An arginine on a short helix, close to exposed backbone groups, marked one end of the binding site on DNA polymerase subunit beta from Alphaproteobacteria. From there the site ran across strands bearing acidic and nonpolar side chains to another helix. A helical minibinder of 69 residues was varied against it, each swap being made in the best design so far, called the reference. All structures and binding effects described here came from computation, not from measurement.

Target sequence: MIDERNIQQIGTLLAEAIGPSRIILFGSFARGDAREESDLDLLVVEPAVENRVREITRLQQLLRPLRIPVDLLVCSVAEMEERRTYSSGAIYWALQEGRIIHDSLG

Starting binder: QQEESEEERERMLRELAERIARALEEGDSPGAEDELNRLLSKMIQYSDDPDAAVEAYERIEEEVERRRQ

Modelled complex:
């Protein structure tokens, strides 16, 4: 069962593994219509992302022991700023409708 | 491995197929990459072998790229 305590724990775990970051909750949990089997949707914004596939893999492996279904998107600060005005895709909607659960980007 | 419940396997396959379909619908746009990255995230989550999951993901990504116009 995913609740707000779990969400905050996930945010802290990710932030500790990344350093400067912004973590944005979006999707059903941000809208308040999540169900028991719903995935937790998170956008992770990092200062720079050299290899997105490797980073998604690293973060998913970090979260695996929690046994919580988390759907991750990762982008750089530069990409976040570019995507803020594109009205297409999951990153855009996460920026428009999401809730920031951690922010240490400054 | 095929030891998961049939219901869980079907839900997983349906979700993966949906993300592939969304990536194809997005065409040559940033949204396609978003759906592919969400696909990767799910494949890693469902797999006991992350290297195999990444390899399978790369095959899917190549096929999606091949089908773009």
């Amino acid at each position: 069962m995913i609740d707000e305590r779990n969400i905050q724990q996930i945010g802290t775990l990710l932030a500790e593994a990344i350093g400067p970051s912004r973590i944005i909750l979006f999707g059903s949990f941000a809208r308040g219509d999540a169900r028991e089997e719903s995935d937790l949707d998170l956008l992770v914004v990092e200062p720079a992302v050299e290899n997105r596939v490797r980073e998604i893999t690293r973060l998913q492996q970090l979260l695996r022991p929690l046994r919580i279904p988390v759907d991750l998107l990762v982008c750089s600060v530069a990409e976040m700023e570019e995507r803020r005005t594109y009205s297409s895709g999951a990153i855009y909607w996460a920026l428009q409708e999401g809730r920031i659960i951690h922010d240490s980007l400054g | 491995q095929q030891e998961e419940s049939e219901e869980e396997r079907e839900r997983m396959l349906r979700e993966l197929a949906e993300r592939i379909a969304r990536a194809l619908e997005e065409g040559d746009s940033p949204g396609a990459e978003d759906e592919l990255n969400r696909l990767l995230s799910k494949m890693i989550q469902y797999s006991d072998d992350p290297d195999a999951a990444v390899e399978a993901y790369e095959r899917i990504e190549e096929e999606v790229e091949r089908r773009r116009q």

When E15L was introduced into the starting design, predicted binding weakened. Glu15, on the binder's first helix, had sat near the target's Asp39, so the swap removed a likely repulsion. However, leucine found no lasting partner, and the binder's Arg38 stopped packing against the target's Asp71, which may have outweighed that relief.

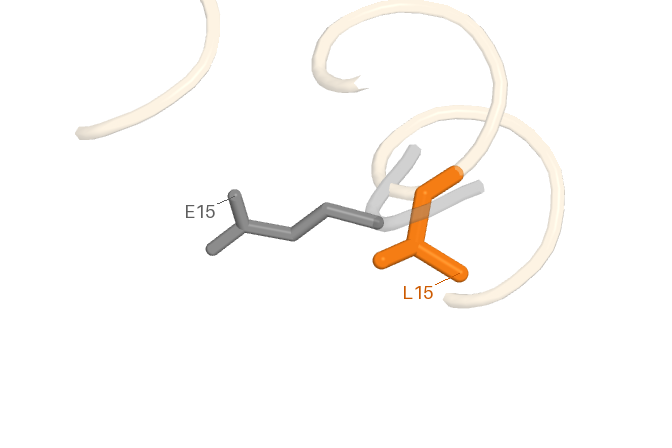
E15L, with the old binder laid onto the new pose, the old side chain gray and the new one orange; target residues, blue in close-ups, are too distant to appear here. Dashes in these pictures mark polar contacts in a single prediction; the text goes by what most predictions agree on, which may be fewer bonds.

With R38N, the binder was predicted to grip the target less well. Arg38, on the second helix, had formed salt bridges with the target's Asp41 and Asp71 and lain against Leu73 and Ala90. The short, neutral asparagine kept only the Leu73 contact, suggesting that this acidic patch rewarded reach and positive charge.

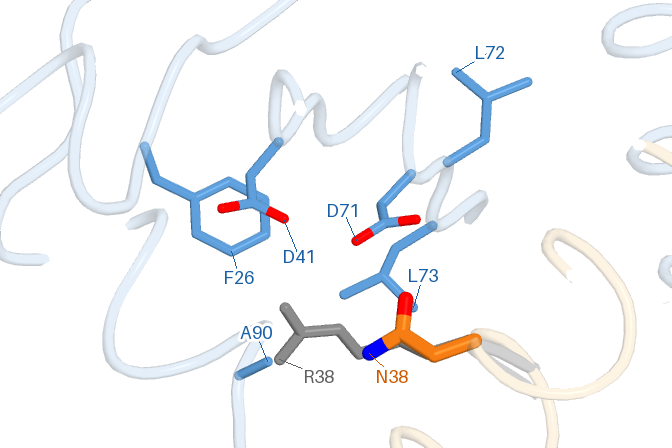
R38N among target residues Phe26, Asp41, Asp71, Leu73 and Ala90.

Against the reference, E26F was predicted to make a far poorer binder. Glu26, on the first helix, had only grazed the target's Ser88, and phenylalanine made no steady contact, while the backbone of the binder's Pro30 gained a hydrogen bond to the target's Arg83. These contacts did not explain so large a loss.

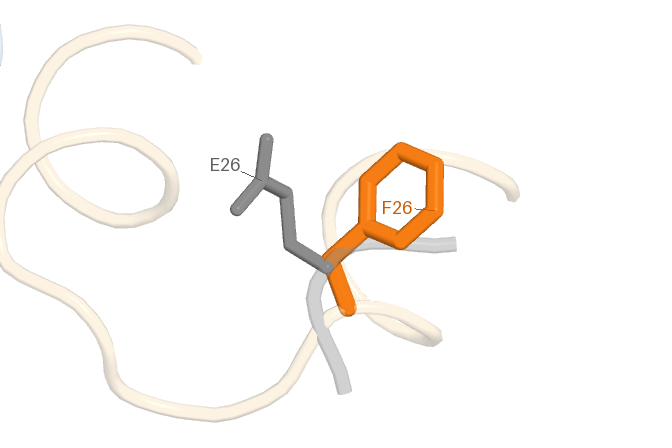
E26F, with the old binder overlaid on the new pose and no target residue near enough to draw.

Introducing Q45W left computed binding essentially unchanged. Gln45, on the second helix, had touched the target's Pro69 and hydrogen-bonded to the backbone of Val70. Tryptophan lost that bond but spread over the target's Arg67, Ile68 and Pro69, and its backbone bonded to Arg64. The binder's Arg38 also lost its packing against the target's Asp71. Gains and losses apparently cancelled, and glutamine stayed.

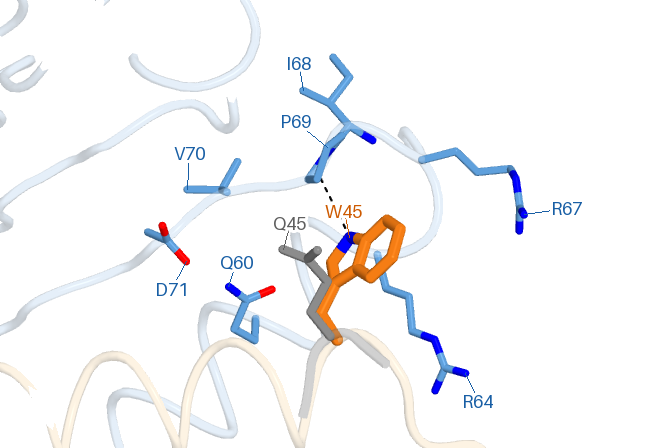
Q45W beside target residues Arg64, Arg67, Ile68, Pro69 and Val70.

With G31T, the modelled binder gripped the target better. Gly31, early in the second helix, had merely brushed the target's Arg83 and Gly89. Threonine hydrogen-bonded to the Gly89 backbone, although the binder's Pro30 came away from the target's Arg83. Either the new bond or the replacement of a flexible glycine within a helix could have helped. This variant became the reference.

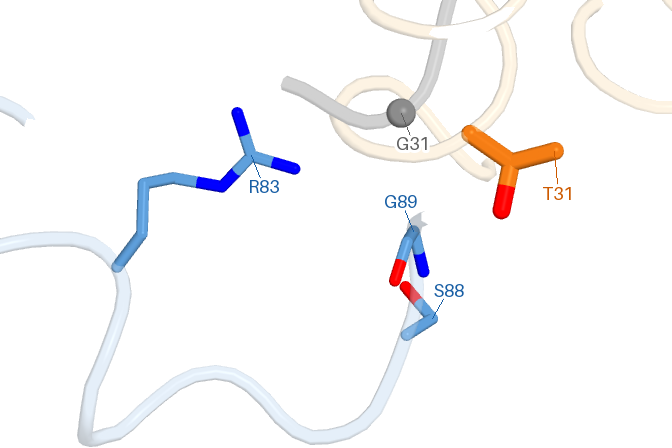
G31T with target residues Arg83, Ser88 and Gly89.

Against this new reference, I44F was predicted to leave a much poorer binder. Ile44, on the second helix, had rested on the target's Thr57 and Gln60, its backbone bonded to Arg64. Phenylalanine kept all this and also reached the target's Gln61, but the binder's Pro50 lost its own contact there. The ring may have been too bulky to let the neighbouring helix settle.

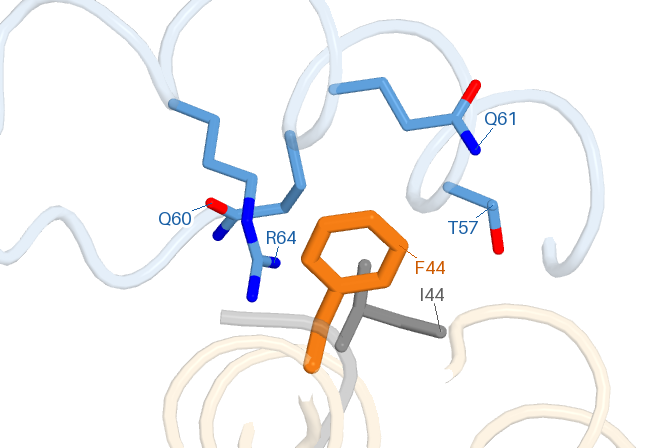
I44F against target residues Thr57, Gln60, Gln61 and Arg64.

When P30I was introduced, predicted binding stayed about the same. At the start of the second helix, isoleucine lay against the target's Tyr86 as proline had, so either nonpolar side chain seemed to serve. The binder's Glu3 and Thr31 gained polar contacts with the target's Arg67 and Ser88, respectively, while its Tyr57 left the target's Val53. The swap was not kept.

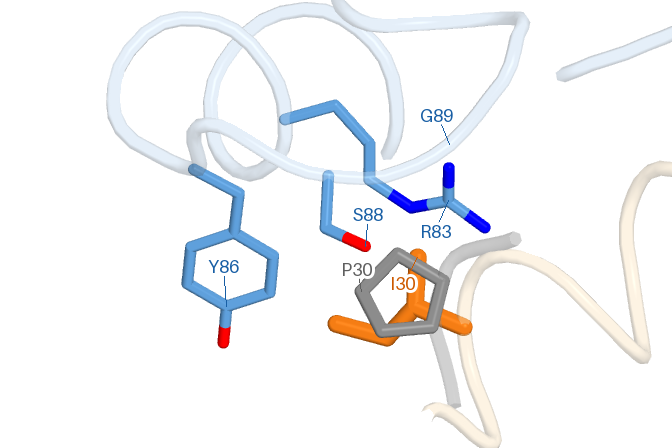
P30I near target residues Arg83, Tyr86, Ser88 and Gly89.

With N37S, the binder was expected to hold the target more tightly. Asn37, midway along the second helix, had hydrogen-bonded to the target's Arg52 and packed against it and Ile56, whereas serine only skimmed that surface. The binder's Asp34 and Val54 now met the target's Leu73 and Thr57, respectively, though packing was lost at the target's Gly89 and Asp71. A smaller side chain may have let the helix seat differently, but the contacts gave no clear reason. The reference now carried G31T+N37S.

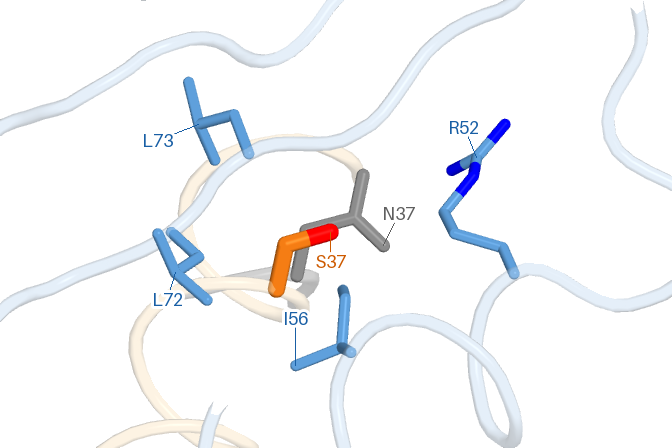
N37S facing target residues Arg52, Ile56, Leu72 and Leu73.

Against the updated reference, Q45W was predicted to give a poorer binder. Tryptophan again covered the target's Arg67, Ile68 and Pro69, but without the bond to Arg64. The glutamine it replaced had by now been bonding to the target's Gln60 as well as the Val70 backbone. A previously neutral swap probably became costly because there was more to lose and less to gain.

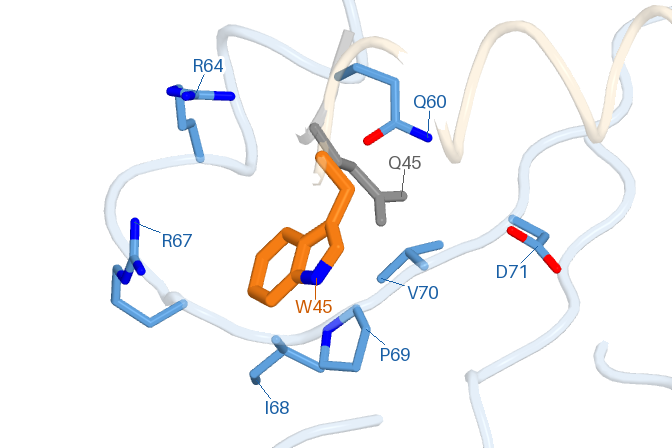
Q45W with target residues Gln60, Arg67, Ile68, Pro69 and Val70.

Introducing D34Q greatly weakened computed binding. Asp34, on the second helix, had formed a salt bridge with the target's Arg83, hydrogen-bonded to the backbone of Ala90 and Ile91, and touched Leu73. Glutamine retained only packing against Ala90, and the binder's Asp28 and Thr31 lost their bonds to the nearby target loop. A short carboxylate can pair with arginine while accepting backbone hydrogen bonds, a combination the longer, neutral amide apparently could not replace.

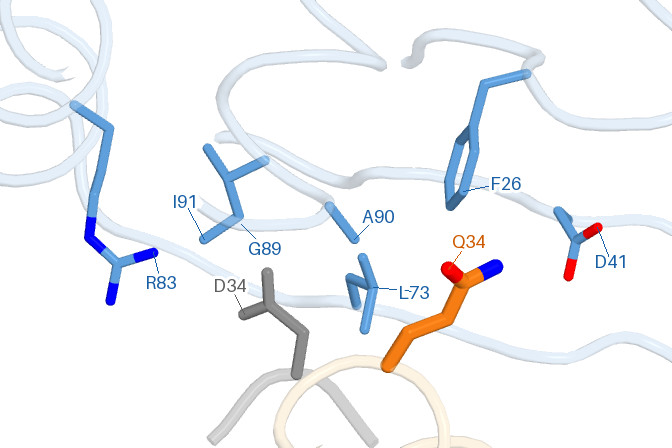
D34Q among target residues Leu73, Arg83, Gly89, Ala90 and Ile91.

With T31A, the predicted grip was about the same. Alanine gave up the bond to the target's Gly89, while the binder's Asp28 and Pro30 picked up contacts with the target's Tyr86 and Arg83, respectively. That bond therefore looked replaceable, and the earlier gain may have owed more to removing glycine. Thr31 remained in the reference.

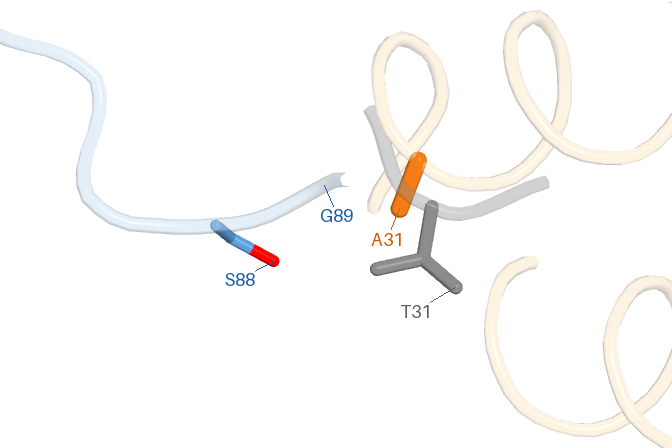
T31A beside target residues Ser88 and Gly89.

Compared with the reference, I44R was predicted to bind far more weakly. Arginine still lay on the target's Thr57 and Gln60, but the backbone bond to Arg64 disappeared, and the binder's Pro50 and Val54 left the target's Gln61 and Thr57. Together with the phenylalanine result, this suggested that larger side chains here disturbed the seating of the binder's third helix.

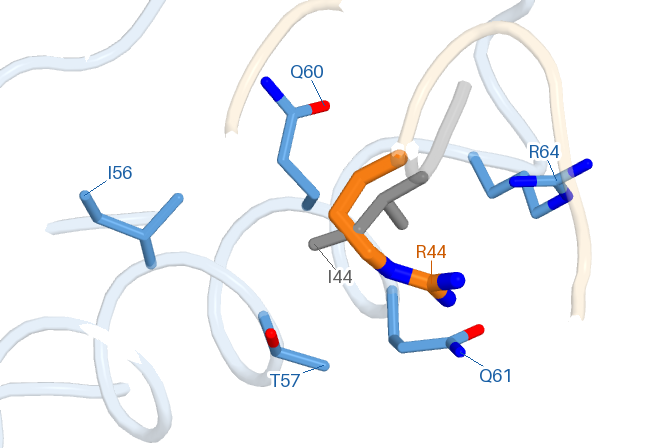
I44R against target residues Ile56, Thr57, Gln60, Gln61 and Arg64.

When R38E was introduced, modelled binding weakened. The salt bridge to the target's Asp41 was lost, and glutamate put a negative charge near Asp71. Some added packing elsewhere did not make up the difference. As with asparagine, the likely lesson was that these target aspartates preferred a positive partner.

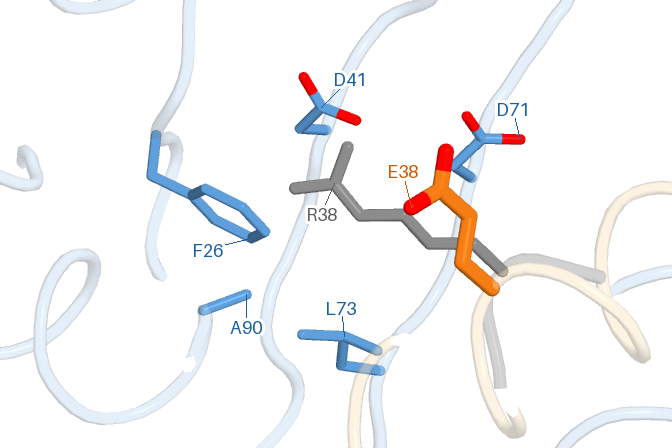
R38E with target residues Phe26, Asp41, Asp71, Leu73 and Ala90.

With Q2L, the binder was expected to hold on about as well as before. Neither side chain made lasting contact with the target from this loop at the binder's amino terminus, and the swap was not carried forward.

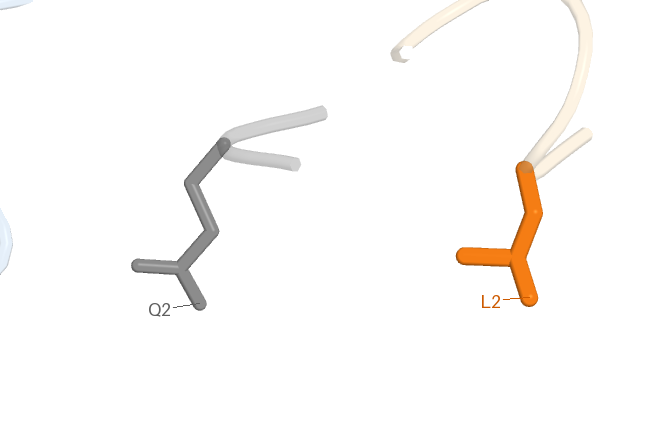
Q2L, with the old binder laid onto the new pose and no target residue within drawing range.

Against the reference, P50K left predicted affinity essentially unchanged. On the third helix, lysine leaned on the target's Gln61 just as proline had, perhaps through the hydrocarbon part of its side chain. Proline was retained.

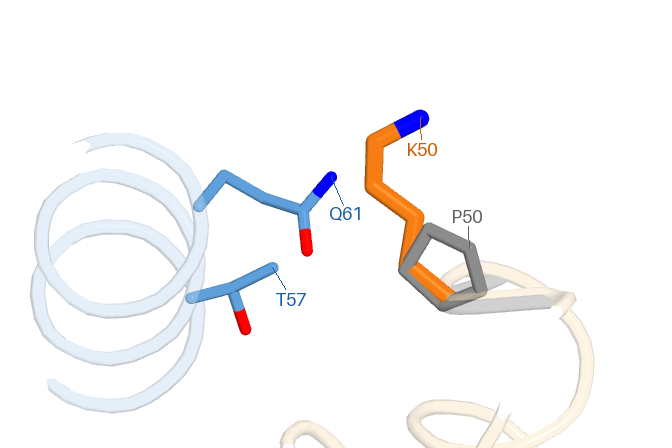
P50K next to target residues Thr57 and Gln61.

Introducing S41I made little difference to computed binding. Ser41, on the second helix, had hydrogen-bonded to the target's Gln60 and the backbone of Leu72. Isoleucine instead packed against those residues and Asp71, while the binder's Asp34 and Ile44 shed some packing. Nonpolar contact seemed to substitute for the hydrogen bonds, and serine stayed.

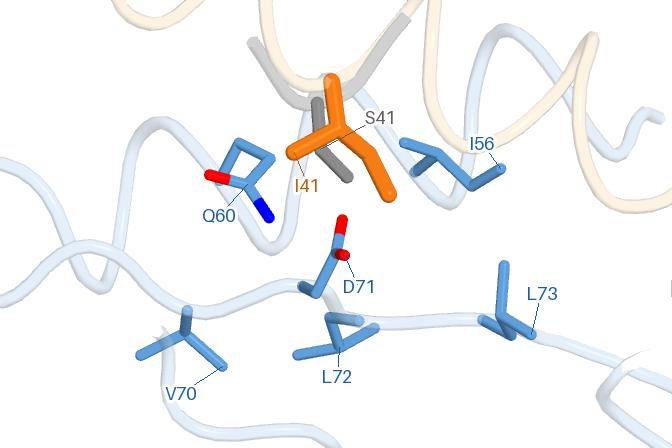
S41I among target residues Ile56, Gln60, Asp71 and Leu72.

With D28T, the binder was predicted to grip far worse. Asp28, in the loop before the second helix, had hydrogen-bonded to the target's Ser88. Threonine found no steady partner, and the binder's Thr31 and Asp34 lost contact with the target's Gly89 and Leu73, respectively. New salt bridges elsewhere did not compensate, suggesting that aspartate had helped position this end of the helix.

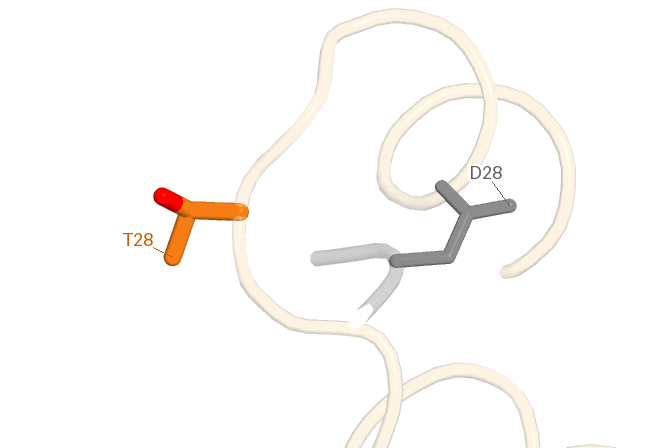
D28T, with the old binder overlaid on the new pose and no target residue close enough to show.

The best design was G31T+N37S, which had a confidently modelled interface and was predicted to bind far better than the start.

Final binder: QQEESEEERERMLRELAERIARALEEGDSPTAEDELSRLLSKMIQYSDDPDAAVEAYERIEEEVERRRQ

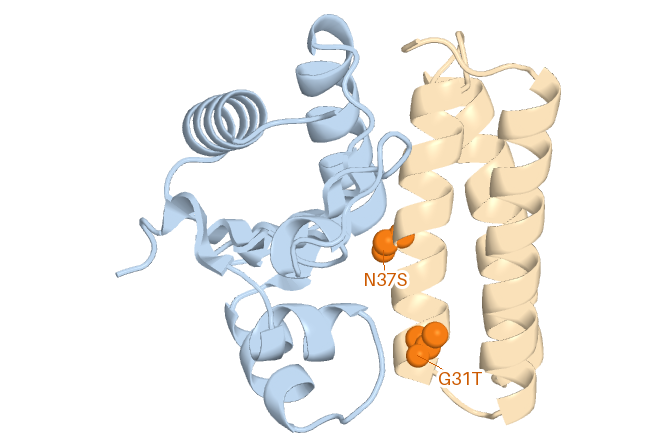
The whole final complex, with the target pale blue, the binder pale orange and the side chains changed by G31T+N37S as orange spheres.

The predictions favored an interface carried by the binder's second helix and the loop before it. They favored aspartate at position 34 for the target's Arg83 and the Ala90 and Ile91 backbone, aspartate at 28 for the target's Ser88, and arginine at 38 for its acidic patch. Binder position 44 did best with a compact, nonpolar isoleucine, 37 with a small serine, and 31 with threonine or alanine in place of glycine. At 45, hydrogen-bonding glutamine was the safer choice, while positions 2, 30, 41 and 50 tolerated the swaps tried.

The predictions argued against enlarging the binder's Ile44, removing or reversing the charge of Arg38, or replacing Asp28 or Asp34. They also disfavored hydrophobic replacements for the binder's Glu15 and Glu26, even though those residues made little contact with the target.